# Minibinder substitutions against a Verrucomicrobiota transcriptional regulator

The target was a transcriptional regulator from Verrucomicrobiota, possibly a single domain of it.

Target sequence: MITLGTTLRCNLPPRHIWVVLSDPQRTGGDILMVNMTSLTEECVDDLCVLGPEDFDLLTHKTTVAYSRHRAGPIAGLQGLIDNGSFSVVKPVARAMLLKILDGARKSPQLPAARKALLG

Starting binder sequence: SEELEEFFEELEKVEKRLFQIVLAFLEGSGGEDEDEIKKELSAKIFEALKKELRKEKVELKKLKEKFKNNESKTKYIDFLLKIIESLLAQ

Backbone model:
Amino acid sequence: MITLGTTLRCNLPPRHIWVVLSDPQRTGGDILMVNMTSLTEECVDDLCVLGPEDFDLLTHKTTVAYSRHRAGPIAGLQGLIDNGSFSVVKPVARAMLLKILDGARKSPQLPAARKALLG
Amino acid sequence: SEELEEFFEELEKVEKRLFQIVLAFLEGSGGEDEDEIKKELSAKIFEALKKELRKEKVELKKLKEKFKNNESKTKYIDFLLKIIESLLAQ
């Protein structure tokens, strides 16, 4: 069941890990999710930097890409899981989820309408 | 080989387009409470995405025929076609 903290791998290149940052019961069925991408000097997203010590699926220094957030209805994401576009993987630990959410609340890359979906 | 490099070049083009279309399907799935103008725009967006999916389907079928004797490549192409057919059925 898709919920806050649901963690996904996209099975299409670049095959990033995504985390759901909204509780669809609270939002009325809308989800917000962000991906994790390699940290580069060009990254605008630098509020939540993670490594293998934070999440064992990471192999290198990574940033949460709030600038690449996606929002949509839960049924849309479920259809993409069902067709193999995304796979559900081991969820991020609660401590890591709280870190990601804190960065999302602070990020200038999330408009107020999207920040309203958090948590 | 040159044939293998050509396969990956053409496949990469399809994969990049399909990834963007998948994300657009996620965001373009409108809620029931949208006004009539937003519903009409969403329908036009979905039809445009489906036209792009049909183009990628044609390209994947060409690649599948060209590499039909390579089981691992045709299996992966079938995976991508499964995604496309799922989206076209919506």
């Amino acid at each position: 069941m898709i919920t806050l903290g649901t963690t996904l791998r996209c099975n299409l290149p670049p095959r990033h890990i995504w985390v759901v940052l909204s509780d669809p019961q609270r939002t009325g069925g809308d989800i917000l999710m962000v991906n994790m991408t390699s940290l580069t000097e060009e990254c605008v997203d630098d509020l939540c930097v993670l490594g293998p010590e934070d999440f064992d699926l990471l192999t290198h220094k990574t940033t949460v890409a709030y600038s690449r957030h996606r929002a949509g209805p839960i049924a849309g994401l479920q259809g993409l899981i069902d067709n193999g576009s995304f796979s559900v993987v081991k969820p991020v630990a609660r401590a890591m989820l709280l870190k990601i959410l804190d960065g999302a609340r602070k990020s200038p890359q999330l408009p107020a309408a999207r920040k309203a979906l958090l948590g | 080989s040159e044939e293998l490099e050509e396969f990956f070049e053409e496949l990469e083009k399809v994969e990049k387009r399909l990834f963007q279309i998948v994300l657009a399907f996620l965001e373009g799935s409108g809620g029931e409470d949208e006004d009539e103008i937003k519903k009409e725009l969403s329908a036009k967006i979905f039809e445009a995405l489906k036209k792009e999916l049909r183009k990628e389907k044609v390209e994947l079928k060409k690649l599948k025929e060209k590499f039909k004797n390579n089981e691992s490549k045709t299996k992966y192409i079938d995976f991508l076609l499964k995604i496309i057919e799922s989206l076209l059925a919506q």

Every structure and outcome here came from computational prediction, with no experimental measurement.

## Helix 1 and its surroundings

Substituting F19Q, L23F and L26I in the binder likely disfavored complex formation. In helix 1, Q19 hydrogen-bonded to the backbone of target P13 but lost the phenylalanine's contacts with target C10 and P14. F23 reached target F86, while I26 lost target L77. The lost nonpolar contact may have outweighed the gains, and the starting design remained the running best.

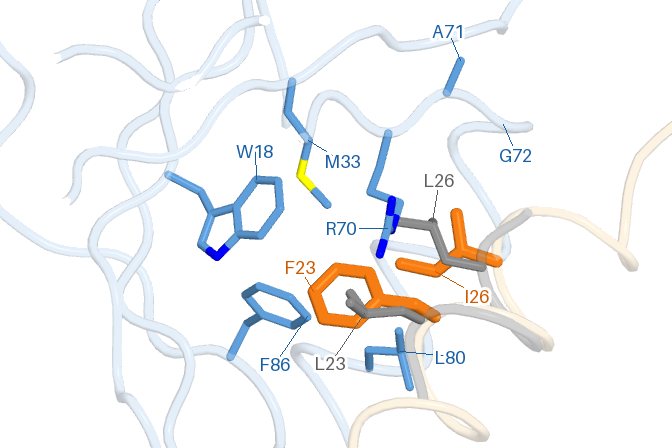
Binder L26I and L23F near target W18, R70, L80 and F86, with old side chains gray, new ones orange and target residues blue. In every panel, a dashed line is a polar contact in that particular model; the text follows the consensus of the predictions, so the two can differ.

Predicted affinity following L18Q and E27M turned out far lower. No reliable complex was modelled, and the pair was dropped. Binder L18 had rested against target L12, and binder E27 had formed a salt bridge with target R70, so each substitution plausibly removed matching chemistry.

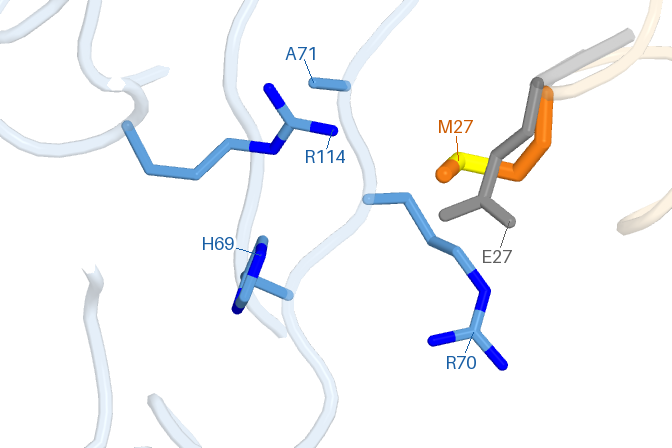
Binder E27M beside target H69, R70 and A71.

The predicted effect of E15Y, F19S and S29M on binding was strongly unfavorable. Binder Y15 still met target P13, and M29, in the loop after helix 1, added target G76. S19 hydrogen-bonded to the target backbone but appeared too small to cover target C10, L12 and P14. None was kept.

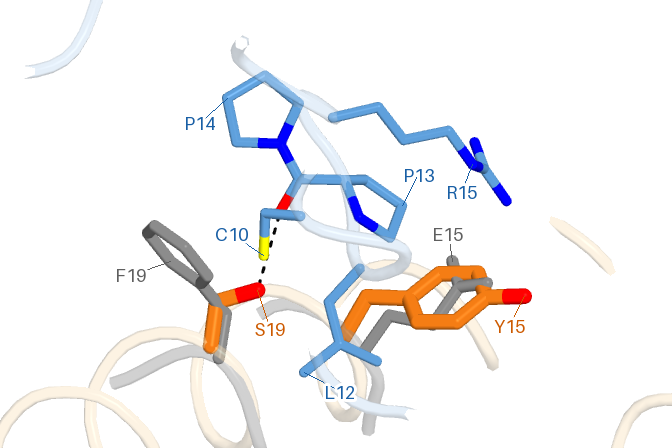
Binder F19S and E15Y along target C10, L12, P13 and P14.

Per the model, binding after L26R and L80M moved sharply downward, with no dependable pose, and both were discarded. Binder L26 had nestled against target L77 and L80, a nonpolar surface presumably ill suited to arginine. The binder's own L80, in helix 3, had only grazed target L12.

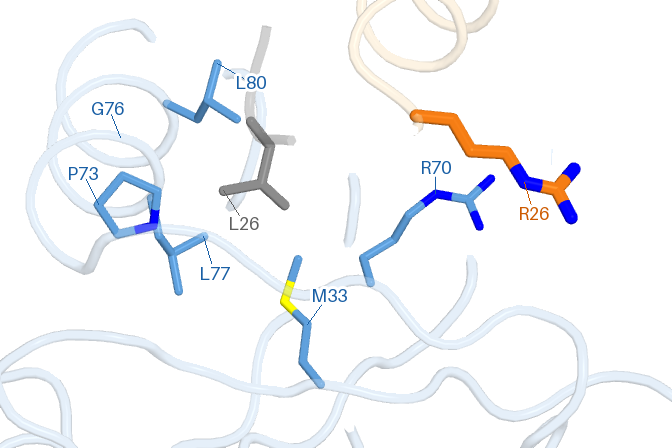
Binder L26R, overlaid on the earlier design's pose, near target M33, R70, L77 and L80.

## The loop after helix 1 and the end of helix 3

The model indicated that S29G, A43Q and L87F left interface strength about the same. Binder G29 gave up target P73, and position 43 in helix 2 made no lasting contact either way. F87 settled against target L80, while binder F19 and V22 lost target L12. Gains and losses may have cancelled, and the running best stood.

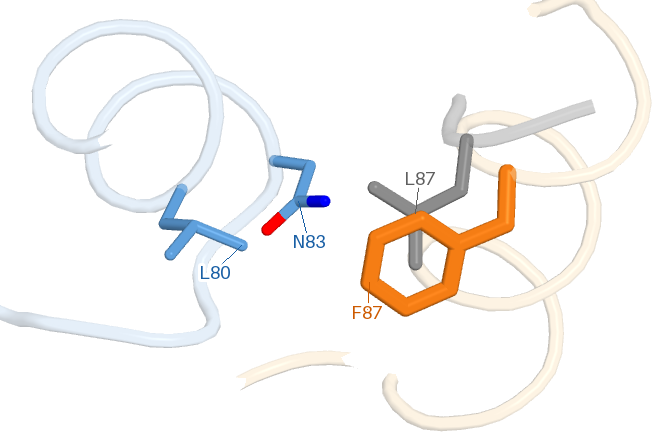
Binder L87F beside target L80 and N83.

S29P with L87K likely disfavored complex formation by a wide margin. Binder P29 met target H69 instead of P73, and K87 stayed peripheral. The neighboring binder backbone gained hydrogen bonds, but E27 lost its salt bridge to target R70 and L26 lost target L77. Proline's rigidity may have forced this rearrangement, and the design was set aside.

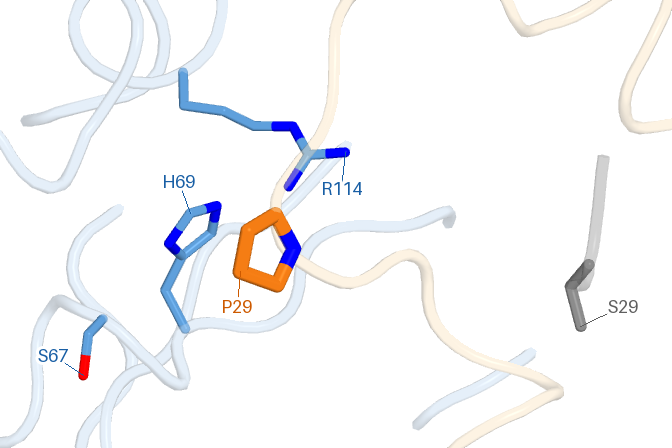
Binder S29P near target S67, H69 and R114, with the old binder overlaid on the new pose.

Computed affinity following L18I, K82E and S86A turned out much lower, and no credible complex emerged. Binder K82 and S86 had both touched target N83, the serine through a hydrogen bond that alanine's side chain cannot make. The reversed charge at 82 or the branching at 18 could also have mattered. All were dropped.

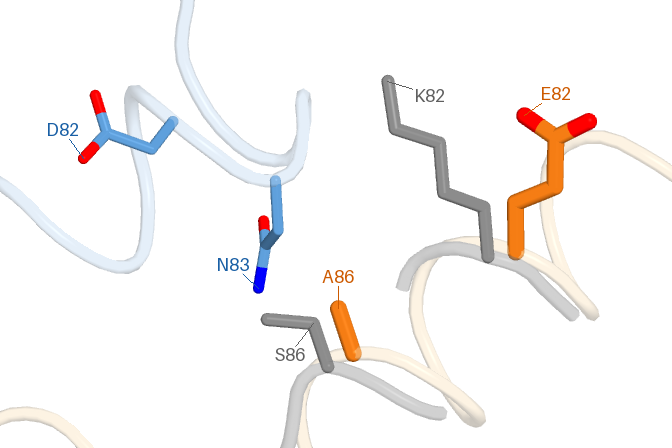
Binder S86A and K82E near target D82 and N83.

For L18A, S29H and L87I, the modelled effect on binding was highly unfavorable. Binder A18 only brushed target L12, and neither H29 nor I87 held a contact. Binder F25 gained target G76 and L80, apparently without making up for the losses, so the running best was unchanged.

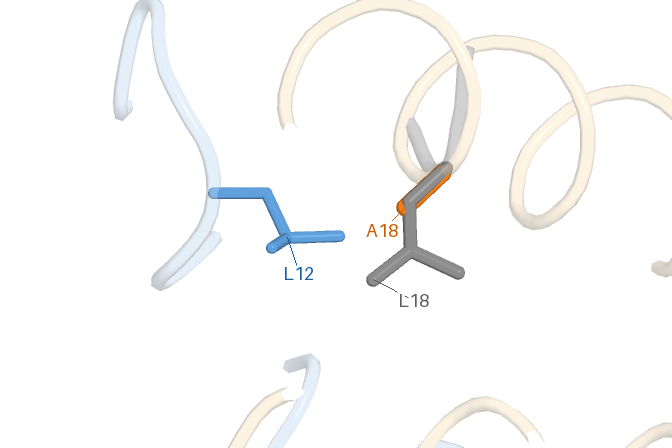
Binder L18A opposite target L12.

## Positions facing target C10, W18 and N83

After F19Y and K82R, predicted binding moved upward relative to the running best. Binder Y19 kept an aromatic ring against target C10, L12 and P14, whereas R82 lacked the lysine's steady contact with target N83. These contacts did not explain the gain. Both substitutions were carried forward in the new running best.

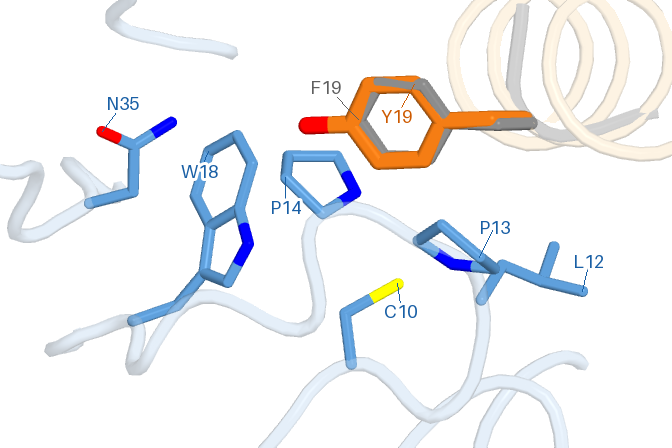
Binder F19Y among target C10, L12, P14, W18 and N35.

According to the model, L23D and F79Y greatly weakened the interface. Binder D23 formed a salt bridge with target R70 but lost target W18. In helix 3, Y79 added a hydrogen bond to the backbone of target G84, while Y76 lost its bond to target R15. The new polar pairings seemingly did not offset these losses, and neither substitution was kept.

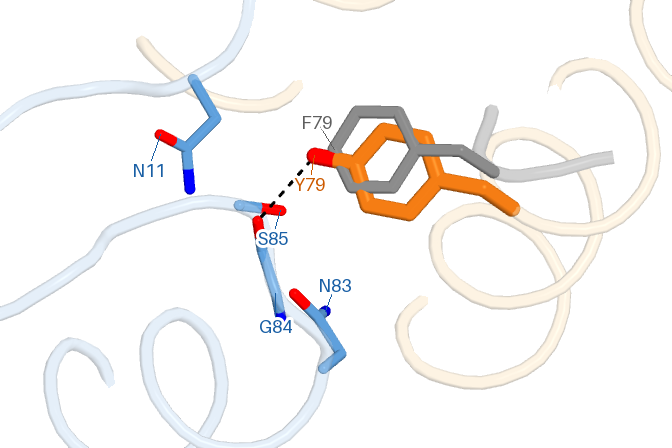
Binder F79Y near target N11, N83, G84 and S85.

L18I, V22I and L23E together likely disfavored complex formation and were not retained. Binder I18 still met target L12, and I22 added target F86. E23 formed salt bridges with target R68 and R70 but, like aspartate, lost target W18. Binder Y19 also lost target L12, and Y76 its hydrogen bond. Charge again seemed a poor exchange for contact with the tryptophan.

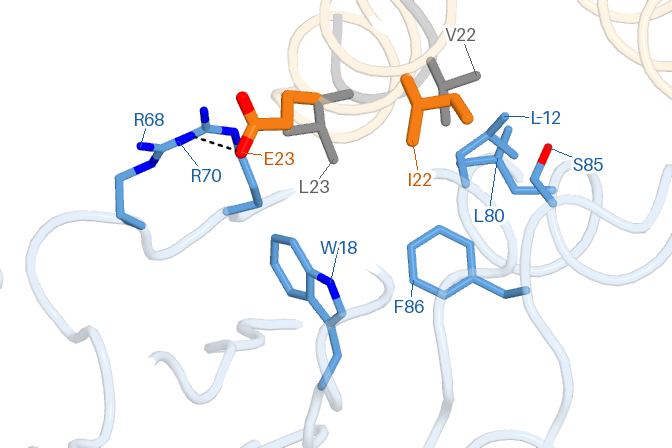
Binder V22I and L23E near target L12, W18, R68, R70 and F86.

Predicted affinity following L23M, S29R and E52D turned out higher, and this design became the running best. Binder M23 kept target W18 and R70 and added F86, while R29 and D52 (helix 2) held no stable contact. Flexible, nonpolar methionine may have fitted this pocket well, although it was not tested alone. Reach was evidently no guarantee, since F23 had met the same residues in a lower-ranked design.

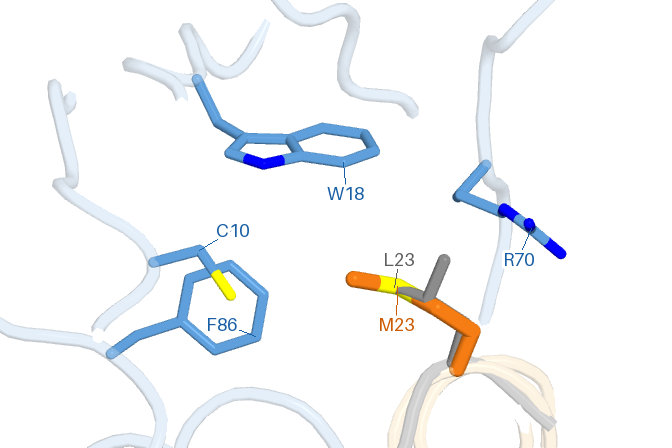
Binder L23M among target C10, W18, R70 and F86.

## Polar contacts and the adjoining leucine patch

The computed effect of M23V, E27I and Y76F on binding was markedly unfavorable. The shorter binder V23 no longer reached target F86. I27 lacked the charge to pair with target R70, and F76 lacked the hydroxyl that had bonded to target R15. Any of these losses could have contributed, and the design was dropped.

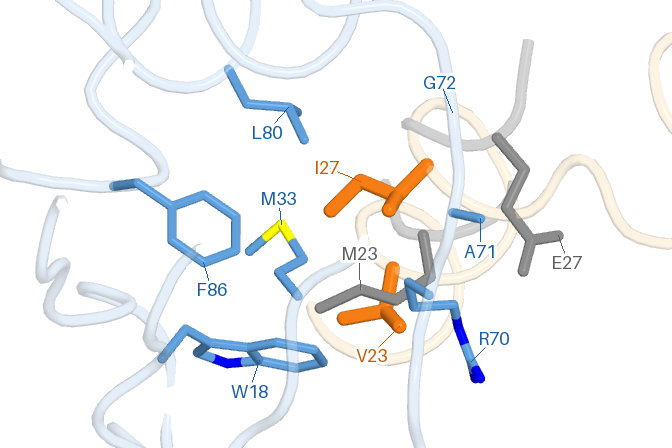
Binder M23V and E27I near target W18, R70, A71 and F86.

Per the model, binding after F8L and R82K moved neither clearly up nor down. Binder position 8 in helix 1 had no consistent target contact with either residue. R82, which in the running best hydrogen-bonded to the backbone of target N83, gave way to a lysine resting against that residue. Either basic side chain appeared acceptable, and F8 and R82 stayed.

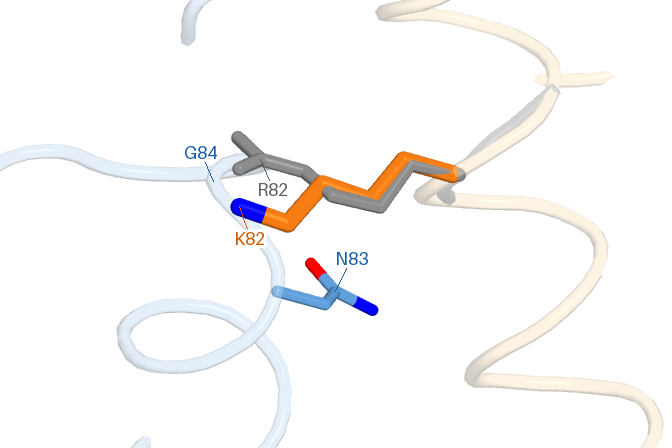
Binder R82K beside target N83 and G84.

The model indicated that V22I, E27G and S86D weakened the interface considerably, and none was adopted. Binder I22 still met target L12 and L80, and D86 still hydrogen-bonded to target N83. G27 lost the salt bridge to target R70, and binder F79 lost target N11. The missing charge pair and glycine's tendency to loosen helices were plausible causes.

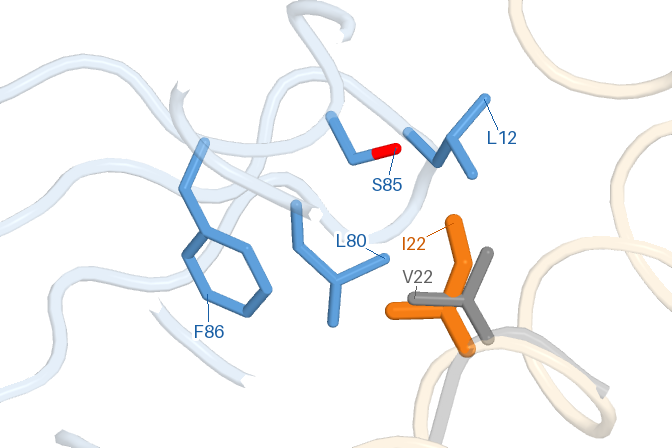
Binder V22I near target L12, L80, S85 and F86.

L26K with L87R likely disfavored complex formation strongly, yielding no trustworthy pose, and both were discarded. Binder L26 had lain against target M33, R70, L77 and L80, while L87 had been marginal. Like arginine, lysine at 26 would have brought positive charge into a largely nonpolar site beside target R70.

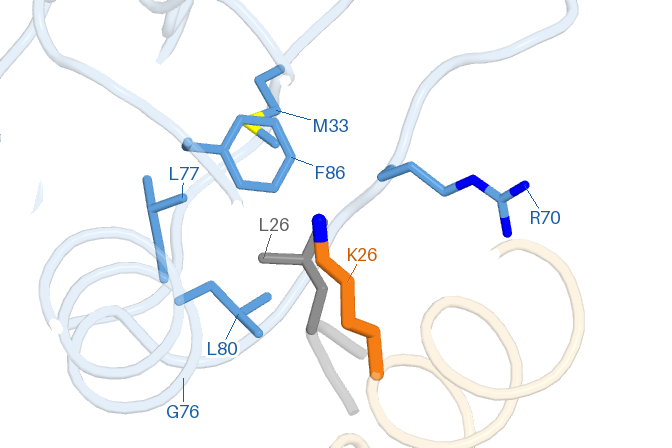
Binder L26K, overlaid on the earlier design's pose, near target M33, R70, L77 and L80.

## The interface as a whole

The best design carried F19Y, L23M, S29R, E52D and K82R. It was predicted to bind better than the starting design, with a confidently modelled interface.

Final binder sequence: SEELEEFFEELEKVEKRLYQIVMAFLEGRGGEDEDEIKKELSAKIFEALKKDLRKEKVELKKLKEKFKNNESKTKYIDFLLRIIESLLAQ

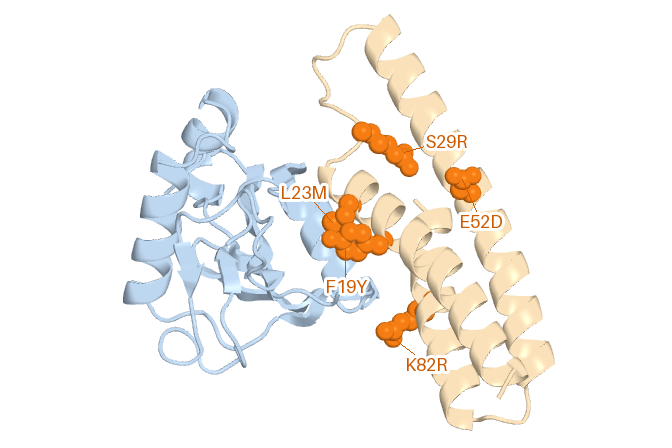
The whole final complex, with the target pale blue, the binder pale orange and side chains that differ from the start as orange spheres.

Because substitutions came in groups, preferences at single positions remained inferences. The predictions favored a nonpolar face on binder helix 1: leucine at 18 against target L12, an aromatic ring at 19 over target C10, L12 and P14, and valine at 22 against target L12 and L80. They also favored methionine at 23 against target W18, R70 and F86, and leucine at 26 against target M33, L77 and L80.

Around this face, the preferred designs paired binder E27 with target R70 and binder Y76 with target R15. Binder F79 and I83 lay along target N11 and N83 to S85, while S86 and a basic residue at 82 met target N83.

The predictions argued against shrinking binder positions 18 or 19 or giving them polar, nonaromatic side chains. They also disfavored acids at 23, bases at 26, proline at 29 and removal of the charge at 27. New hydrogen bonds or salt bridges did not rescue designs that gave up nonpolar contact.